# Edits to a minibinder against a halobacterial MoaD/ThiS protein

The target was a MoaD/ThiS family protein from Halobacteria, or possibly one domain of it. Its site combined exposed strands, adjoining loops, a short helical stretch and a proline-rich tail.

Target sequence: MQVEVNCYGAVGEAVGGKSHEMTLEDGATVRTVVERLDERAPGLLDRLLHDDPKPLVVMRNVRHVSIQDGGGTRLEDGDTLALSDPPMPEG

The 86-residue starting binder, which served as the first lead: GEEYERVSFRPRIDLGENFPLKNLIDPREEIDLLFPRVEFKRENGKLFLVLSMGKDVPKKDLKKIRFYRDSTLQVIRNMVEDYENQ

Co-folded model of the target and the binder:
Amino acid sequence: MQVEVNCYGAVGEAVGGKSHEMTLEDGATVRTVVERLDERAPGLLDRLLHDDPKPLVVMRNVRHVSIQDGGGTRLEDGDTLALSDPPMPEG
Amino acid sequence: GEEYERVSFRPRIDLGENFPLKNLIDPREEIDLLFPRVEFKRENGKLFLVLSMGKDVPKKDLKKIRFYRDSTLQVIRNMVEDYENQ
Repeated sequence: MQVEVNCYGAVGEAVGGKSHEMTLEDGATVRTVVERLDERAPGLLDRLLHDDPKPLVVMRNVRHVSIQDGGGTRLEDGDTLALSDPPMPEG
Repeated sequence: GEEYERVSFRPRIDLGENFPLKNLIDPREEIDLLFPRVEFKRENGKLFLVLSMGKDVPKKDLKKIRFYRDSTLQVIRNMVEDYENQ
């Protein structure tokens, strides 16, 4: 299956590009994608797995994966992932 | 405690005329606890995405829910800006 991965802001700078098109095996998850990107930006996977101090914002088709199955959220052909730093928190 | 607070807001995002809708949540399949209603509305020839949130949230989760709200809006605006700059 193919998915489009969009990395915004400093995340895009760390992984070496904003837009990535990935070919994945069926049954791949959000974690699968972030593991591949972690090779270019060490620490990215850790941010997916932990929400302190700097969580990774990941959205699958504009839905937060953290309110679904987190990194275990399954992907489907044609899905779009958005990876971003968190917005400035108010507290 | 188990106290809850009603979190309610309805942001509207201007998608312009040609934003590719496949990059957004499909309303027919939406079971999203953060935005239980996602609608597309046409006004004056423009297409708007309307996200509705009206749910009771445990007070201990308010910071987290606000974080998800703000990060969702940020990502959507980034996607629209990227499309318009093509």

All structures and binding effects described here were computed, and none should be taken as an experimental result. Target residues are labelled as such; all others belong to the binder.

1. Y68→A. In the binder's helix, Y68 lay against target H64, S66 and I67 and hydrogen-bonded to the first two. With alanine installed, the binder was predicted to be inferior to the current lead. No reliable bound arrangement emerged, suggesting that a methyl group could not replace the ring's broad contact surface.

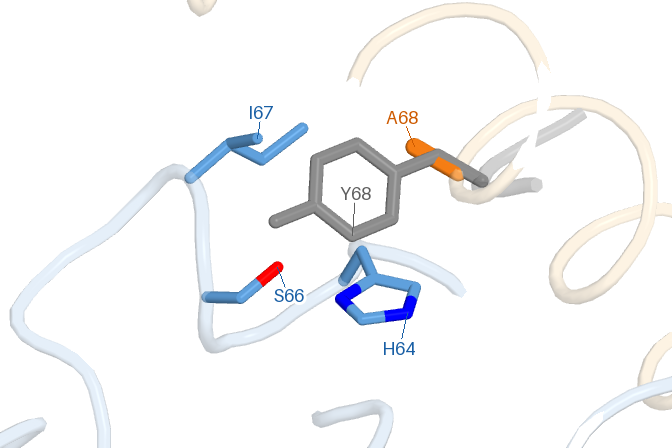
Y68→A beside target H64, S66 and I67, with the old side chain gray, the new one orange and target residues blue. In every panel, a dashed line is a polar contact in that particular model; some don't hold up in repeat predictions, and the text doesn't count them.

2. Y68→W + D70→N. Besides the tyrosine, this mutant replaced helical D70, which rested on target P87. The modelled verdict was probably no real difference in affinity. W68 retained contact only with target H64, while N70 stayed on target P87 and hydrogen-bonded to target E90. Another aromatic ring apparently served at 68, although N70 may have compensated.

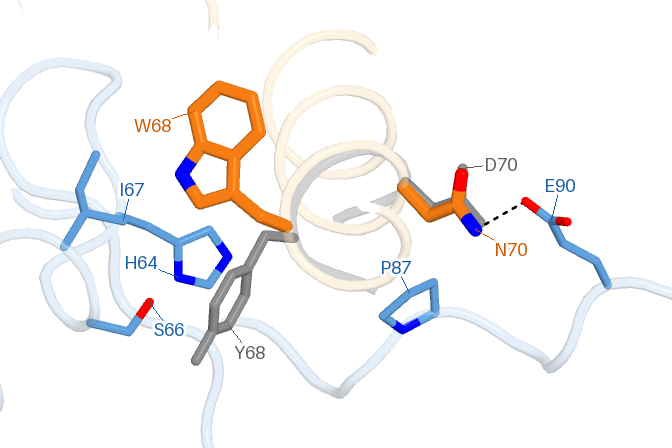
Y68→W + D70→N with target H64, S66, I67, P87 and E90.

3. L34→A + R66→Q. Loop residue L34 grazed target H64, and helical R66 grazed target E90. Relative to the current lead, the pair did essentially nothing to predicted binding. Neither replacement held a lasting contact, so the originals had probably contributed little.

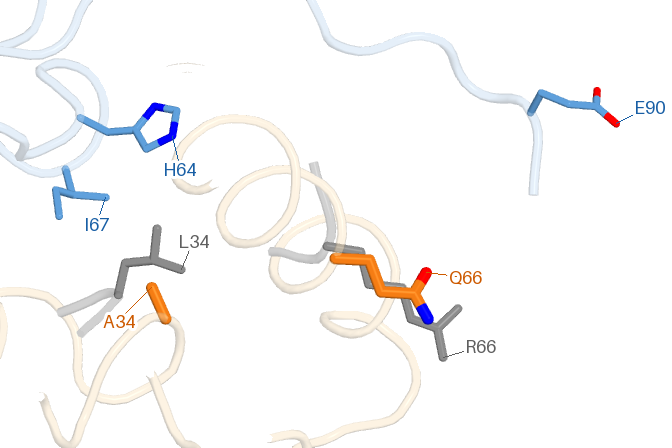
L34→A + R66→Q with target H64, I67 and E90.

4. I25→L. Loop residue I25 met target V62 and R63 and shared a backbone hydrogen bond with target N61. With leucine in place, the binder was expected to be equivalent. L25 drew away from the target, but L33 reached target I67, perhaps offsetting the loss.

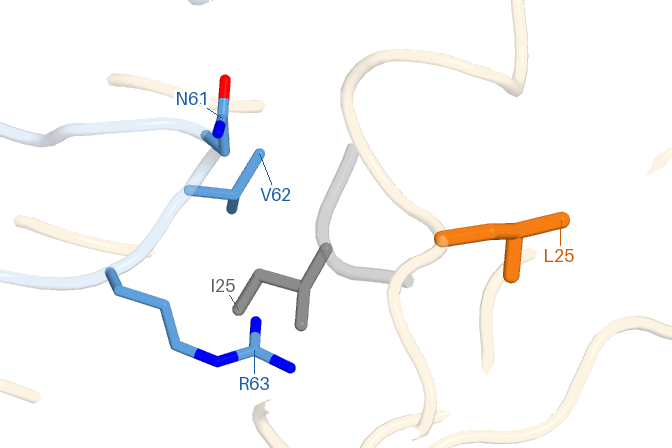
I25→L with target N61, V62 and R63.

5. N78→M + M79→V. These helix neighbours touched target Y8 and target V62, respectively. The computed reading was a probable loss in affinity, and the mutant could not be placed dependably. Valine is shorter than methionine and less suited to helices, but either edit could have been responsible.

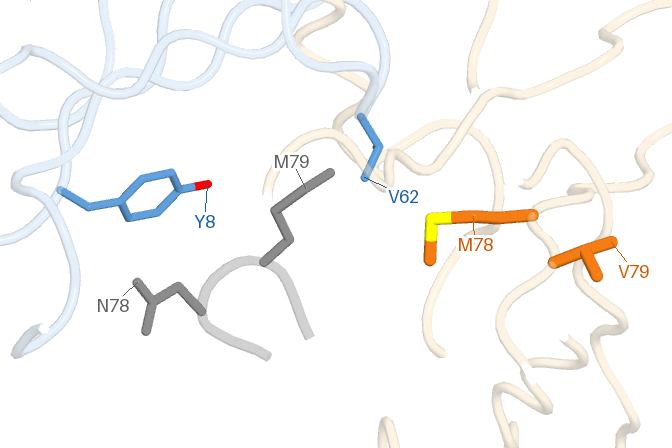
N78→M + M79→V, laid onto the earlier design's pose, with target Y8 and V62.

6. E30→R. Loop residue E30 formed a salt bridge with target R63. Reversing its charge left predicted binding essentially unchanged. A backbone hydrogen bond to target R63 replaced the bridge, and Y68 lost its bond to target S66. The ion pair seemed dispensable, as solvent-exposed ones often are.

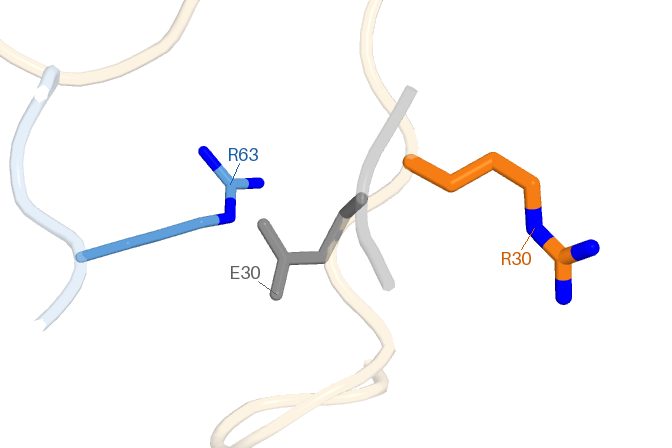
E30→R with target R63.

7. Y68→W + D82→N. The tyrosine over target H64, S66 and I67 was replaced along with helical D82, the salt-bridge partner of target K18. With both edits installed, the binder was modelled as equivalent. W68 covered target H64 and I67, while N82 only brushed target Y8 and K18. Ring size at 68 appeared to matter more than the hydroxyl.

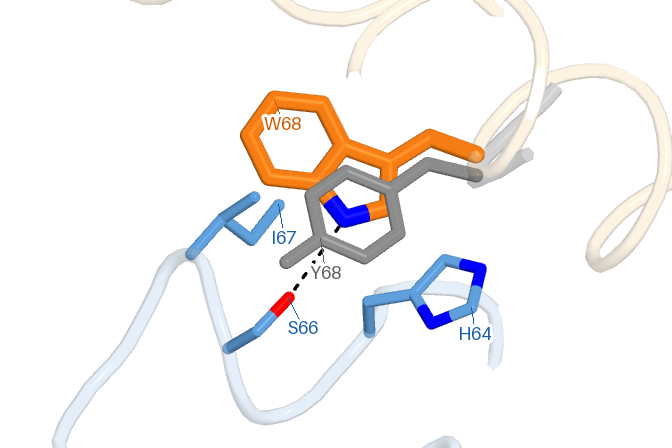
Y68→W with target H64, S66 and I67.

8. K63→R. Helical K63 had no persistent partner on the target. The prediction was probably no real change in affinity. Arginine kept the charge and likewise found no partner, consistent with a position outside the interface.

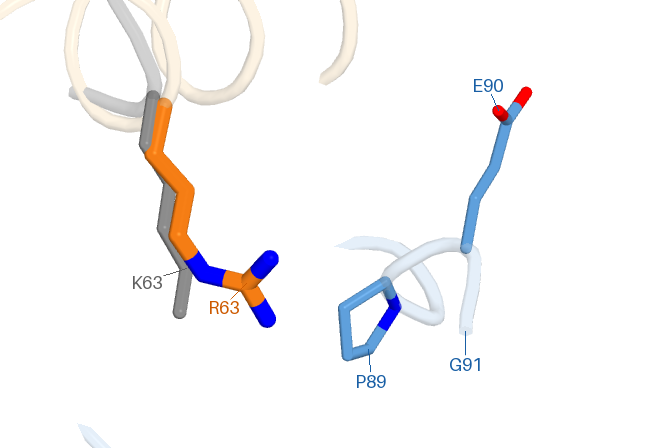
K63→R with target P89, E90 and G91.

9. T72→Y. Helical T72 sat against target M59 and hydrogen-bonded to target H64. The edit reduced predicted binding relative to the current lead, and no convincing complex formed in the model. A large ring probably did not fit where the small threonine had.

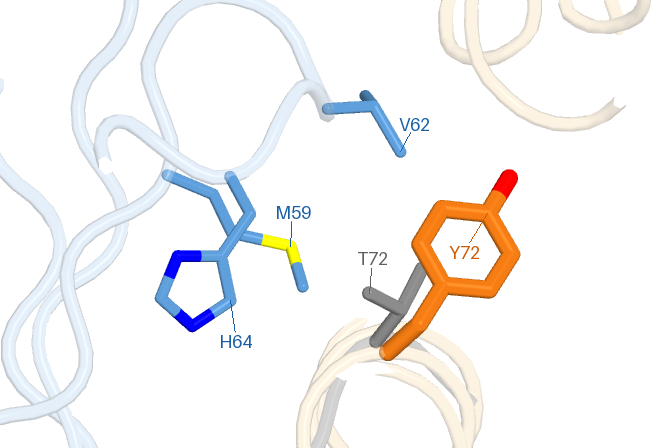
T72→Y with target M59, V62 and H64.

10. N78→R. N78 lay against target Y8. With arginine installed, the binder was expected to be on a par with the current lead. The longer side chain kept that contact and hydrogen-bonded to target S84, while Y68 slipped off target I67. Gain and loss may have cancelled.

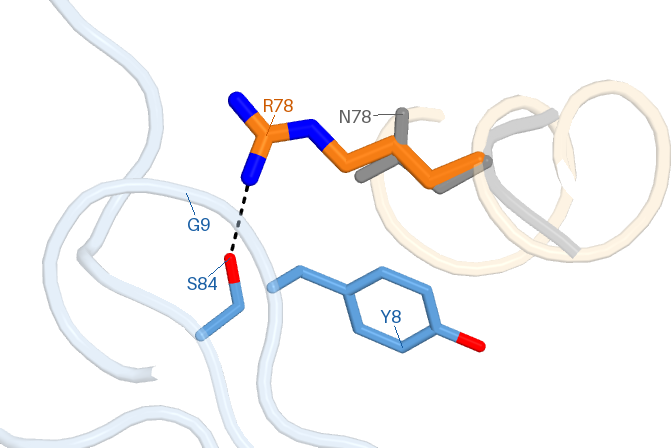
N78→R with target Y8, G9 and S84.

11. I25→T + T72→F. I25 had adjoined target N61, V62 and R63, and T72 target M59 and H64. The computed verdict was a likely drop in affinity, with the binding mode left uncertain. Crowding at 72 would fit the tyrosine result, although a cost from T25 could not be excluded.

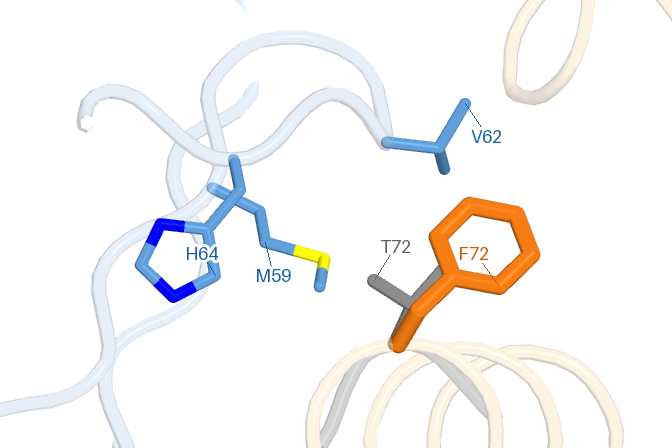
T72→F with target M59, V62 and H64.

12. V38→Q. V38, on the binder's third strand, made no sustained target contact. The edit greatly improved predicted binding, and this mutant became the current lead. Q38 hydrogen-bonded to the backbone of target V62, and the binder shifted. F19 reached target V62, I76 replaced T72 against target M59, and D82 bonded to target Y8, while Y68 left target S66. Glutamine's longer, polar side chain plausibly anchored this new seating.

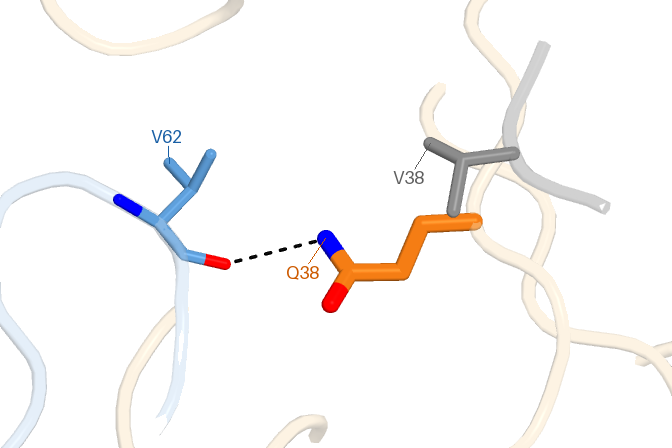
V38→Q with target V62, the old binder laid onto the new pose.

13. I31→R + N78→Q. Loop residue I31 had no regular target partner, and N78 touched target Y8. With these edits installed, the binder was predicted to be superior and became the current lead. R31 formed a salt bridge with target D69, a backbone hydrogen bond with target I67 and a contact with target Q68. Q78 stayed on target Y8 and bonded to target S84.

Nearby, D26 traded its salt bridge with target R63 for a hydrogen bond to target Q68. R28 bonded to the backbone of target R74 but approached the like-charged target R60, and F67 left target P87. A better-fastened loop was a plausible explanation, but neither edit was tested alone.

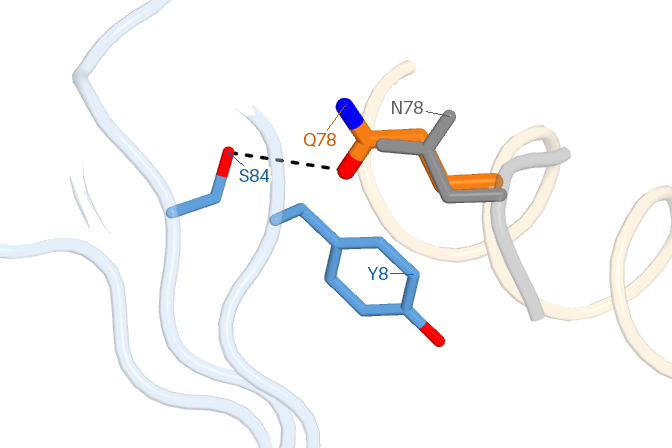
N78→Q with target Y8 and S84.

14. Y83→F. Helical Y83 only skimmed target T80. The model indicated a probable loss in affinity. F83 lost that contact, D26 released target Q68, and R28 released target R74 and E76. The hydroxyl may have steadied the loop indirectly, but its own contacts did not explain the result.

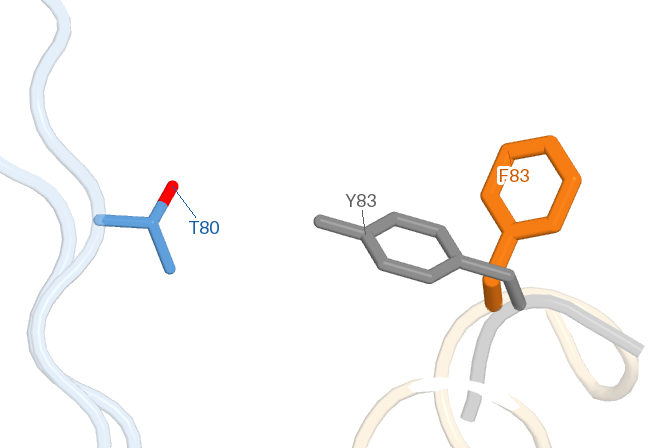
Y83→F with target T80.

15. F35→M. Loop residue F35 lay against target H64 and I67. The edit improved predicted binding, making this mutant the current lead. M35 kept the same partners, while Q78 lost its bond to target S84 and M79 left target A82. Flexible methionine may have fitted more closely, though the contacts offered no clear reason.

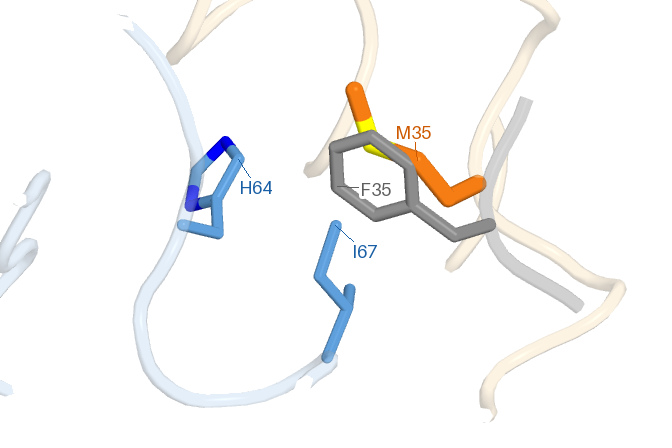
F35→M with target H64 and I67.

16. Q74→Y. Helical Q74 touched target P87 and hydrogen-bonded to target S84 and the backbone of target D85. With tyrosine installed, the binder was expected to be equivalent. Y74 kept only the proline contact, which D70 lost. Aromatic rings pair well with proline, possibly repaying the missing hydrogen bonds.

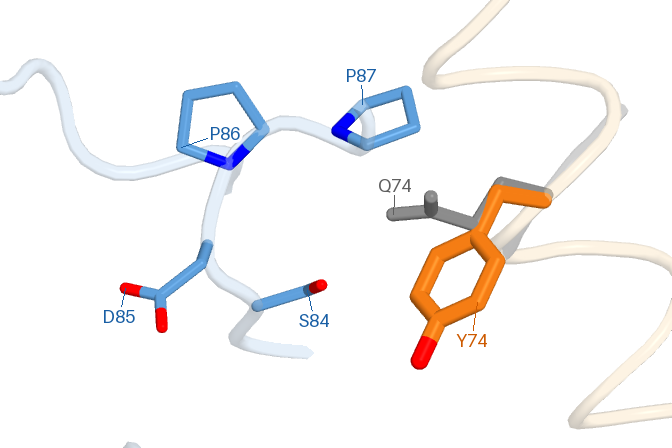
Q74→Y with target S84, D85, P86 and P87.

17. L24→R. Loop residue L24 rested on target V62 and made a backbone hydrogen bond with target R63. The computed reading was a probable fall in affinity. R24 found no stable partner, N23 parted from target N61, and D26 lost its salt bridge with target R60. A charged side chain likely suited this nonpolar spot poorly and unsettled the loop.

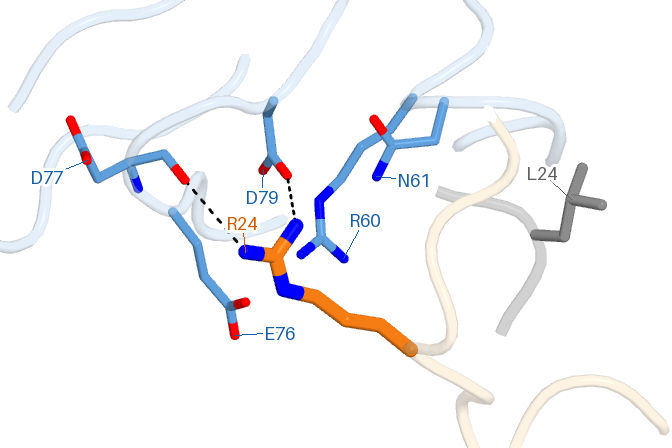
L24→R with target R60, N61, E76, D77 and D79, the old binder laid onto the new pose.

The best design overall was mutant 15, carrying V38→Q + I31→R + N78→Q + F35→M. It was predicted to bind far better than the starting binder, with a confidently modelled interface.

Final sequence: GEEYERVSFRPRIDLGENFPLKNLIDPREERDLLMPRQEFKRENGKLFLVLSMGKDVPKKDLKKIRFYRDSTLQVIRQMVEDYENQ

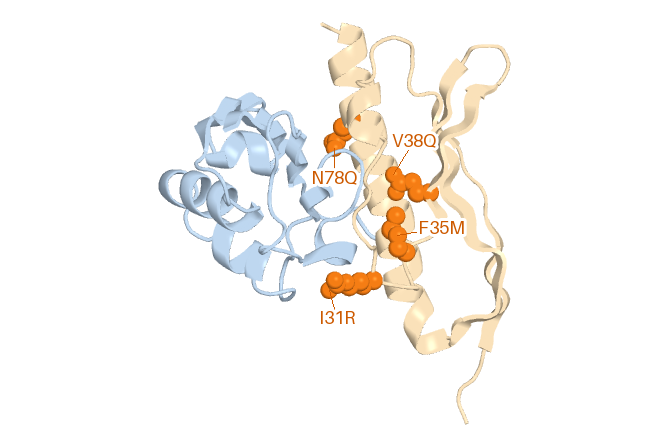
The whole final complex, with the target pale blue, the binder pale orange and side chains that differ from the start as orange spheres.

The predictions favored a binder that surrounded target V62 with nonpolar side chains (F19, L24, F40 and I76) and reached its backbone with glutamine at 38. Target H64 and I67 were best served by a large aromatic at 68 and by methionine rather than phenylalanine at 35, with the small, polar T72 bonding to the histidine. F67, S71 and V75 covered target V57 and M59. Arginine at 31, facing target D69, and glutamine at 78, against target Y8, were favored as a pair. Position 74 accepted glutamine or tyrosine beside target P87, and the charges at 30 and 82 appeared negotiable in the starting pose. The models argued against alanine at 68, aromatic bulk at 72, arginine at 24, removing the hydroxyl of Y83, and combining methionine at 78 with valine at 79.